Target, a TFIIS N-terminal domain-containing protein from Arabidopsis: MQKQEFLELFKAAQRAAKYASDENSPEVSRCIQFVKRLKEAPASLDCDVVVNTNSIGNGIRFLRDHKNPLIRSEAELLSDLWLKYLYATGRKQKSTDSV

Starting nanobody, numbered sequentially along the chain: QVQLQESGGGLVQAGGSLRLSCAASGTVYNILVMGWYRQAPGKEREFVATITRSGRTSYADSVKGRFTISRDNAKNTVYLQMNSLKPEDTAVYYCAVLEETPGYNVRLLPYWGQGTQVTVSS

In silico complex, binder last:
Amino acid sequence: MQKQEFLELFKAAQRAAKYASDENSPEVSRCIQFVKRLKEAPASLDCDVVVNTNSIGNGIRFLRDHKNPLIRSEAELLSDLWLKYLYATGRKQKSTDSV
Amino acid sequence: QVQLQESGGGLVQAGGSLRLSCAASGTVYNILVMGWYRQAPGKEREFVATITRSGRTSYADSVKGRFTISRDNAKNTVYLQMNSLKPEDTAVYYCAVLEETPGYNVRLLPYWGQGTQVTVSS
């Protein structure tokens, strides 16, 4: 998965969520499918996209605070995964300070 | 900016317990997820546990059933209750968080602590 594909999937998830209610619907299922695909992004598609891209921060807040509980849950899983990626990246970037 | 301070490490005999704490201070807005990682001498840093703002937890297989992560959102503090400790748990334990910034344009910022030593003797 490349940076551009990641950003397009993230936008698609937000668009599906915009039309989703707190009930199960095709828009809910589509949003969750896109979020699950984002979780498949390799750790090498590192925190540069997540940390340095304004739309990511605003987008994850929107999904995390969504009225639909399944969308909220998937957004939390994605945020948890991002911390794990940032841990791996931070280890590689701390070589000058030692462990 | 956010500063992380780990505490609660020390020397304990196998089978014993310790409770680690990590407080986030400074200009703290909203912490999405907090976690614990560890690094033993000569080994790579490994995942131990995470907890989301809503309380959803995730654990490494090696600590499931022995360790419990919790957080106090009002204090921006994460805890790791470590029971049934083994010599293999000997490591420096690091706190990590993912924070979001205030304002209209939200940024996600990672922070890491300086670590606290846990030593489990046989």

The site was largely helical. Nanobody CDR3 lay across a hydrophobic patch (target V50, V51, I60, W82 and L86) and reached target R61 and R64. CDR2 faced the acidic target residues E76 and D80, while the framework leaned on target Y87. Nothing was measured in the lab: all structures were computed, and each effect was judged from the predicted interface.

## Mutant 1

S58N/N105S/V106T/P110A changed one CDR2 and three CDR3 residues. S58 had hydrogen-bonded to target K84, and N105 had grazed target N54 and N58. V106 had rested on target G57, N58 and R61, and P110 on target V51 and L86.

The mutant was a poorer predicted binder, with no reliable pose. Lost nonpolar contact at 106 or 110 may have contributed.

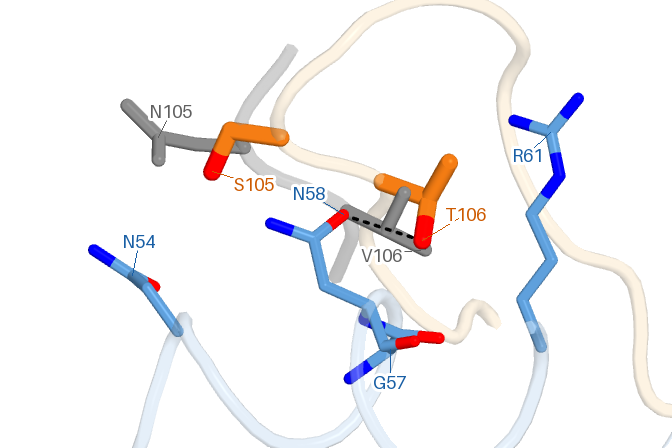
V106T and N105S by target N54, G57, N58 and R61, with old side chains gray, new ones orange and target residues blue. Each close-up shows one of several predicted models, with close polar atoms joined by dashes; a bond that most other predictions lack is treated as absent in the text.

## Mutant 2

E100W/N105Y put two aromatics into CDR3, where E100 had formed a salt bridge with target R64 and N105 had made only slight contact.

The pair was predicted to destabilize the complex severely. Losing the salt bridge may have mattered, but the model could not place the nanobody confidently enough to tell.

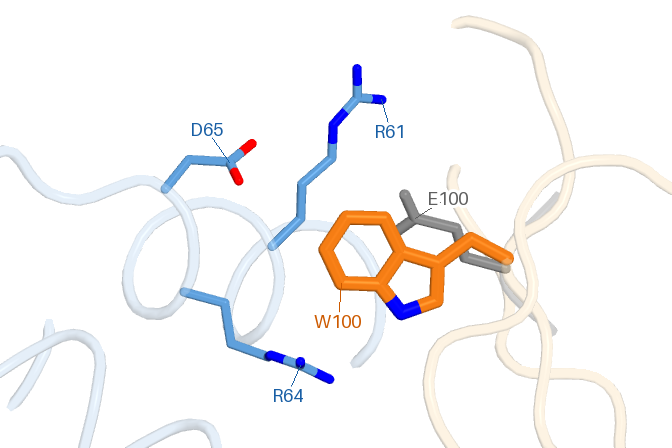
E100W beside target R61, R64 and D65.

## Mutant 3

In T52H/V97G, the CDR2 threonine had touched target E76, and the CDR3 valine had brushed target L83.

Predicted binding was essentially unchanged, and the parent sequence stayed. H52 hydrogen-bonded to target D80 and the E76 backbone, but nanobody F47 and S58 lost target K84, so gains and losses may have cancelled.

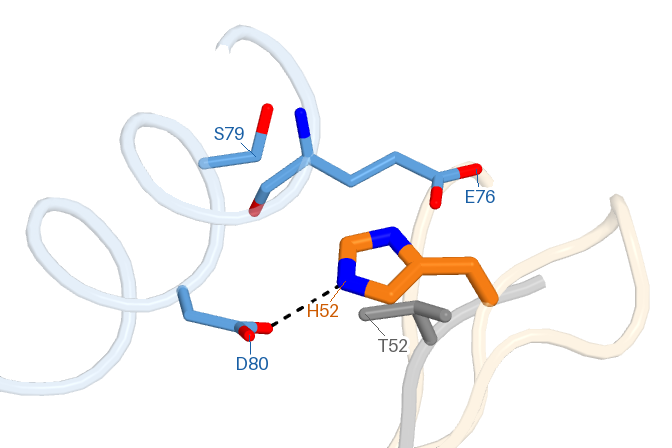
T52H with target E76, S79 and D80.

## Mutant 4

R53E/R56K/Y104F/R107Q altered CDR2 and CDR3. R53 had sat near the like-charged target R64, and R56 against target L77. Y104 had bonded through its backbone to target N58, while R107 had skimmed target V51 and N54.

The modelled interface held about level, so none was kept. E53 and K56 formed salt bridges with target R64 and E76, respectively, F104 retained the backbone bond, and Q107 made no lasting contact. Exposed ion pairs often earn little, because water already satisfies both charges.

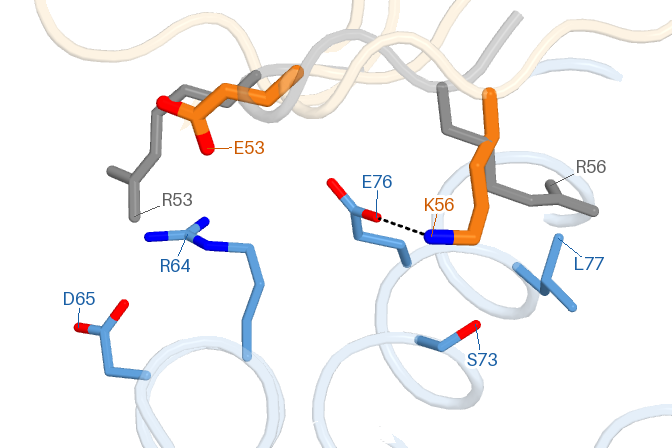
R56K and R53E among target R64, D65, S73, E76 and L77.

## Mutant 5

E100W/P110A removed the glutamate paired with target R64 and the proline lying on target V51 and L86.

This was a far poorer predicted binder, lacking a dependable pose. Alanine offers less surface and backbone restraint than proline, though its share of the loss was unclear.

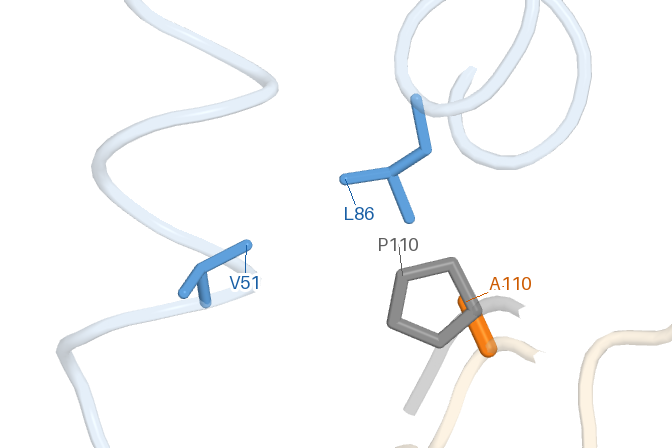
P110A opposite target V51 and L86.

## Mutant 6

L32K/G103N replaced a CDR1 leucine that lay against target R64 and a CDR3 glycine at the fringe of target R61.

The modelled interface deteriorated sharply, and no trustworthy pose emerged. Lysine could have been repelled by target R64, or the loop may have needed glycine's flexibility.

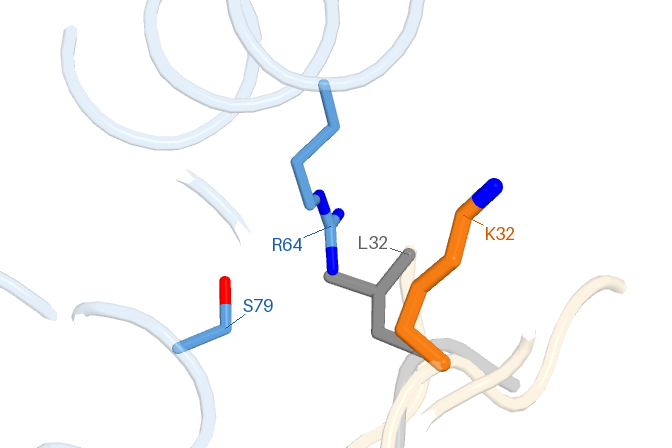
L32K near target R64 and S79.

## Mutant 7

S54R/S58T exchanged two CDR2 serines, which had hydrogen-bonded to target E76 and K84, respectively.

The change was predicted to impair binding. T58 bonded to target D80 instead. R54 gave up target E76 for the backbone of target R64 and came close to target R72, where repulsion may have been costly.

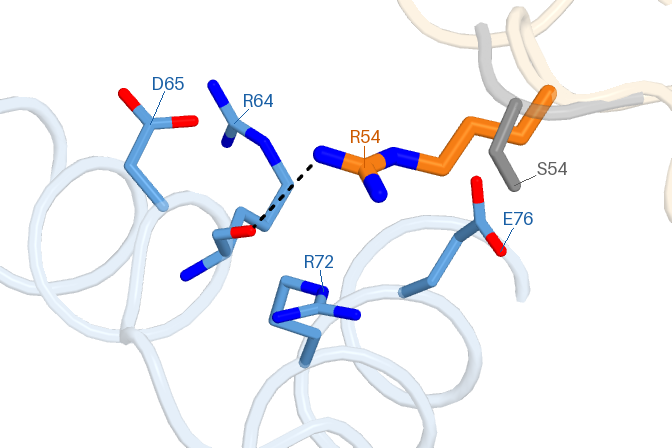
S54R amid target R64, D65, R72 and E76.

## Mutant 8

T52H/N105Y/V106I/L109M enlarged T52 beside target E76, N105 near target N54, and V106 on target G57, N58 and R61. L109 had made no persistent contact.

The modelled interface improved, and this became the parent sequence. H52 again bonded to target D80 and the E76 backbone, Y105 settled against target N54, I106 kept the valine's contacts, and M109 stayed clear. Since T52H had brought no net gain in mutant 3, fuller CDR3 packing may have helped, though no mutation was isolated.

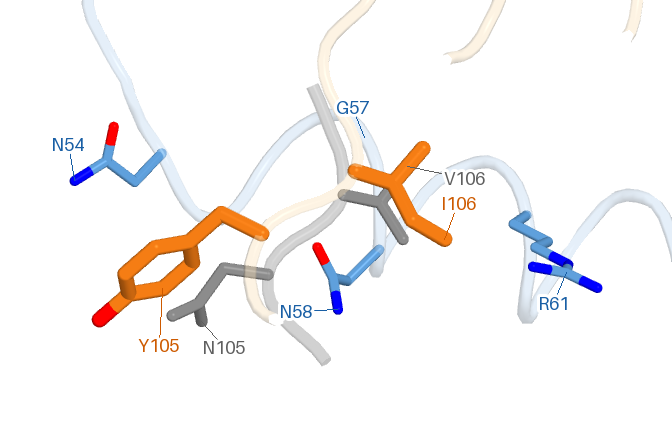
V106I and N105Y along target N54, G57, N58 and R61.

## Mutant 9

R56L/L98W/Y104F/P110A changed the residues touching target E76 (R56) and L86 (P110). L98 had lightly met target S79, L83 and L86, and the Y104 backbone had bonded to target N58.

Predicted binding was badly impaired, with no credible pose. Tryptophan may have crowded the helix, and leucine cannot complement an acid. P110A had also now recurred in several poorer mutants, though never alone.

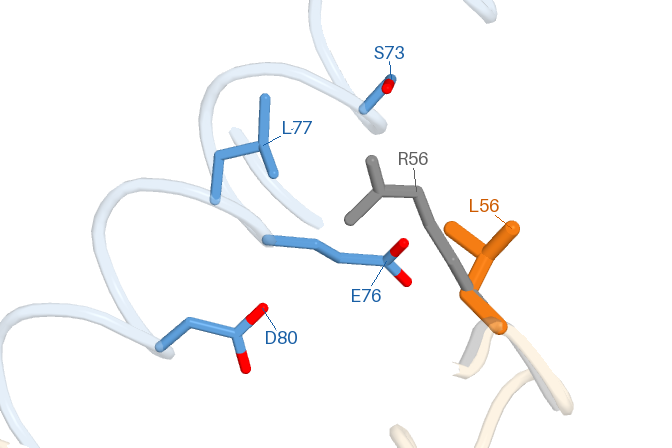
R56L, laid onto the parent's pose, with target S73, E76, L77 and D80.

## Mutant 10

E99M/E100W removed adjacent CDR3 acids. E99 had no regular partner, whereas E100 still paired with target R64.

The mutations were predicted to stabilize the complex and were carried forward. M99 made no steady contact, but W100 lay over target G57, R61 and R64 and hydrogen-bonded to the G57 backbone. Nanobody L32 shifted onto target I60 and S79.

An indole suits the surface offered by a helical glycine and arginine stems. Yet E100W had featured in the much poorer mutants 2 and 5, so any benefit apparently depended on E99M or the mutations inherited from mutant 8.

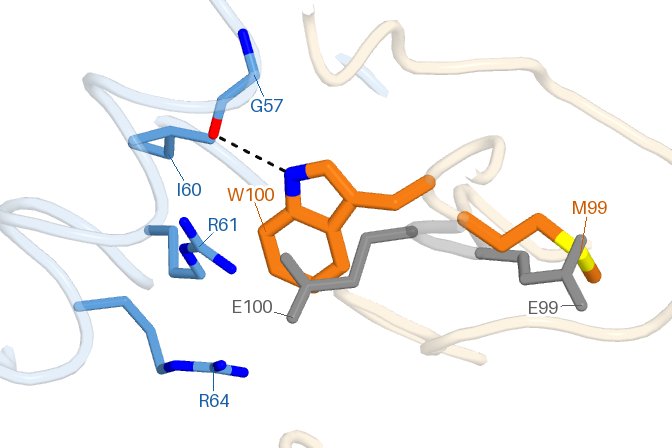
E100W and E99M with target G57, I60, R61 and R64.

## Mutant 11

S58P/V97G replaced a serine by then hydrogen-bonded to target D80 and a valine just reaching target L83.

The result was a better predicted binder and the new parent sequence. P58 and G97 only grazed those same residues, but CDR1 engaged target R64 through hydrogen bonds from N30 and the I31 backbone, plus contact from L32. Altered backbone preferences may have reseated the loops, although the local contacts did not explain the gain.

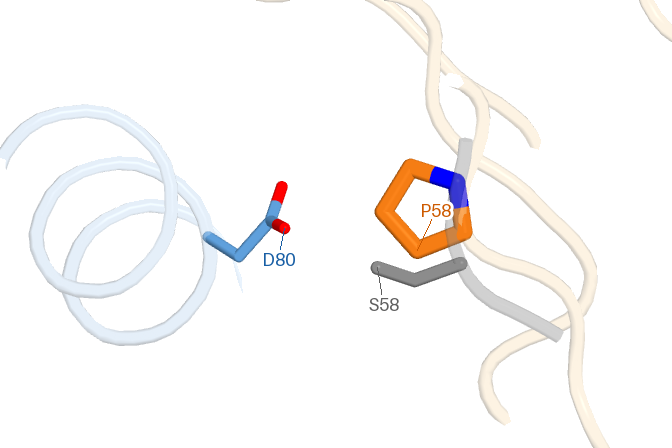
S58P next to target D80.

## Mutant 12

N30Q/L98M/L108T/Y111S involved N30, bonded to target R64, and L98, nestled against target W82, L83 and L86. L108 had loosely covered the hydrophobic patch, and Y111 had no stable contact.

The complex was predicted to be strongly destabilized, and the pose shifted. Q30 bonded to target R61 instead, M98 traded target L86 for S79, and T108 moved onto L86. Nanobody L32 lost target I60 and S79. The leucines may have helped hold the loops in register.

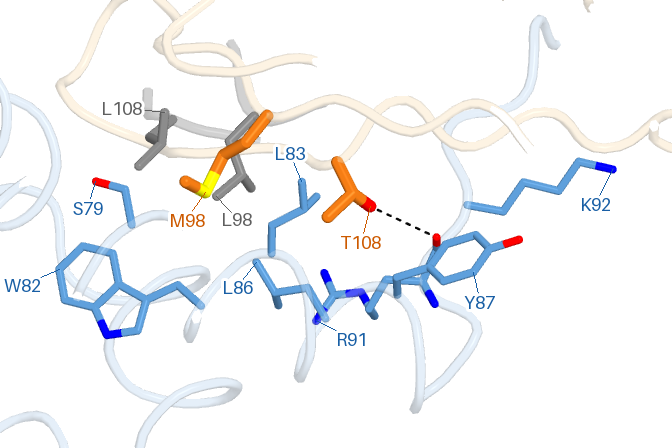
L98M and L108T with target S79, W82, L83, L86, Y87, R91 and K92.

## Mutant 13

T50K/S54T altered the CDR2 hydroxyl residues bonded to target D80 and E76, respectively.

Binding was predicted to be greatly impaired, and the pose became uncertain. Lysine complements aspartate in charge, but may have been too long for a space that suited threonine.

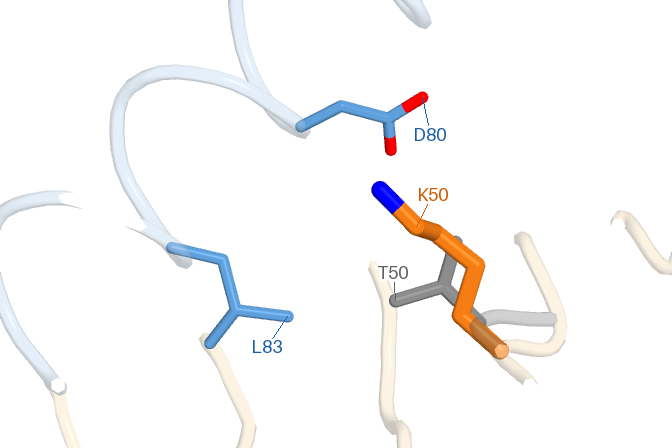
T50K facing target D80 and L83.

## Mutant 14

L32D/G97Y replaced the leucine among target I60, R64 and S79, and the glycine bordering target L83.

The modelled interface deteriorated markedly. D32 formed a salt bridge with target R64 and a hydrogen bond to target S79, but lost target I60, while nanobody N30 and I31 released R64. Y97 added little contact. Together with mutant 6, this suggested that position 32 disfavors either charge, although both mutants carried a second mutation.

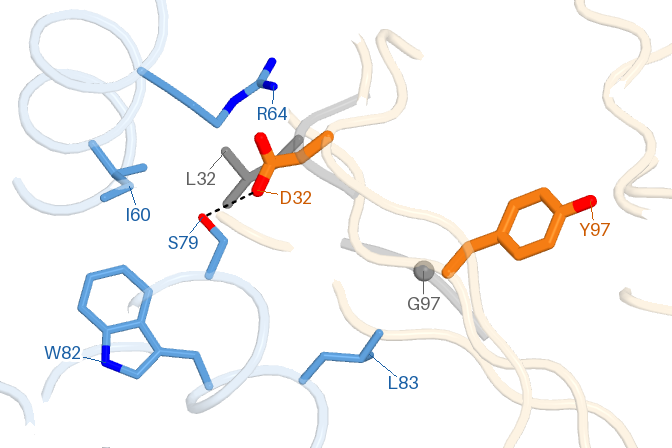
L32D and G97Y around target I60, R64, S79, W82 and L83.

## Mutant 15

T50I/P110R took away the hydroxyl bonded to target D80 and the ring resting on target V51 and L86.

The mutant was a much poorer predicted binder and could not be placed with confidence. Isoleucine cannot replace that hydrogen bond, and arginine would bring charge to a nonpolar patch, so either could have been responsible.

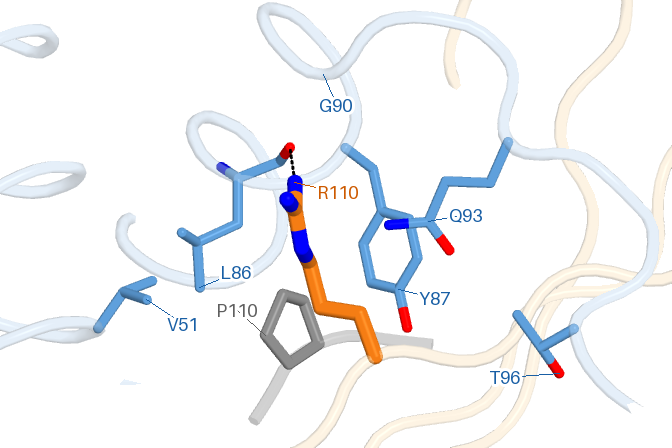
P110R with target V51, L86, Y87, G90, Q93 and T96.

## Mutant 16

N30F/Y105N changed the asparagine bonded to target R64 and reverted the tyrosine lying on target N54.

The pair was predicted to destabilize the complex substantially. F30 leaned on target R61 and R64 without the hydrogen bond, N105 still touched target N54, and nanobody W100 lost target I60. The missing bond or the smaller residue at 105 may have been to blame.

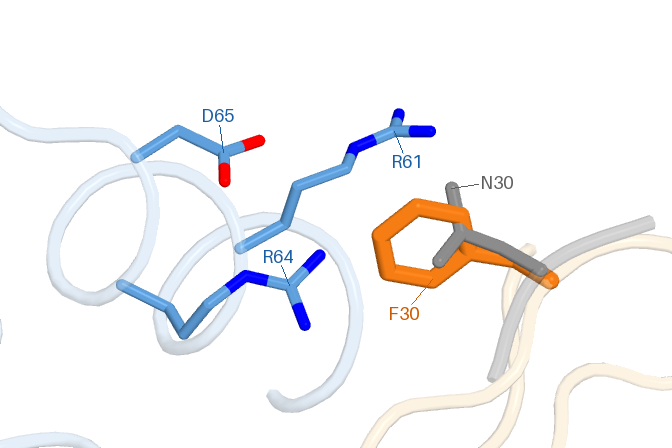
N30F beside target R61, R64 and D65.

## What the predictions favor

The best design was mutant 11, carrying T52H/S58P/V97G/E99M/E100W/N105Y/V106I/L109M. It was a far better predicted binder than the start, with a confidently modelled interface.

Final sequence: QVQLQESGGGLVQAGGSLRLSCAASGTVYNILVMGWYRQAPGKEREFVATIHRSGRTPYADSVKGRFTISRDNAKNTVYLQMNSLKPEDTAVYYCAGLMWTPGYYIRLMPYWGQGTQVTVSS

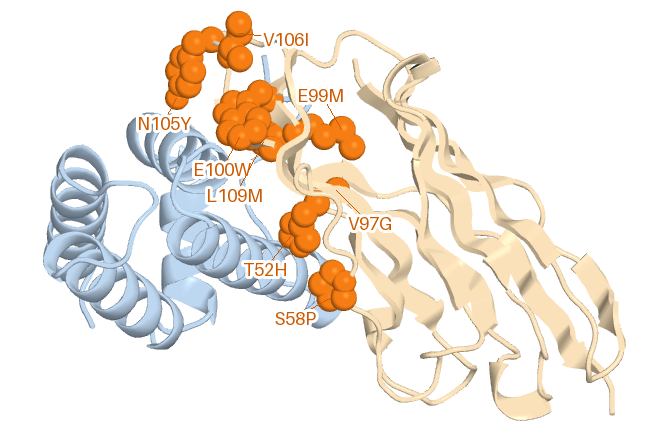
The whole final complex, target pale blue and nanobody pale orange, with side chains that differ from the start as orange spheres.

The predictions favor nonpolar cover for the target's helices: nanobody L32 at target I60, L98 at target W82, L83 and L86, and P110 at target V51 and L86. Framework Y37, Y94 and W112 surround target Y87. In the final CDR3 context, aromatics fit too, with W100 over target G57, I60 and R61, and Y105 on target N54.

The target's charges appear best met by well-placed hydrogen bonds: nanobody N30 and the I31 backbone to target R64, T50 and H52 to target D80, and S54 to target E76, which also pairs with nanobody R56.

Although mutations were only tested in combination, the predictions argue against charge at nanobody position 32, long basic residues at 50 or 54, and replacing N30, T50, L98 or P110. A new salt bridge did not in itself signal better predicted binding, especially where it cost hydrophobic contact.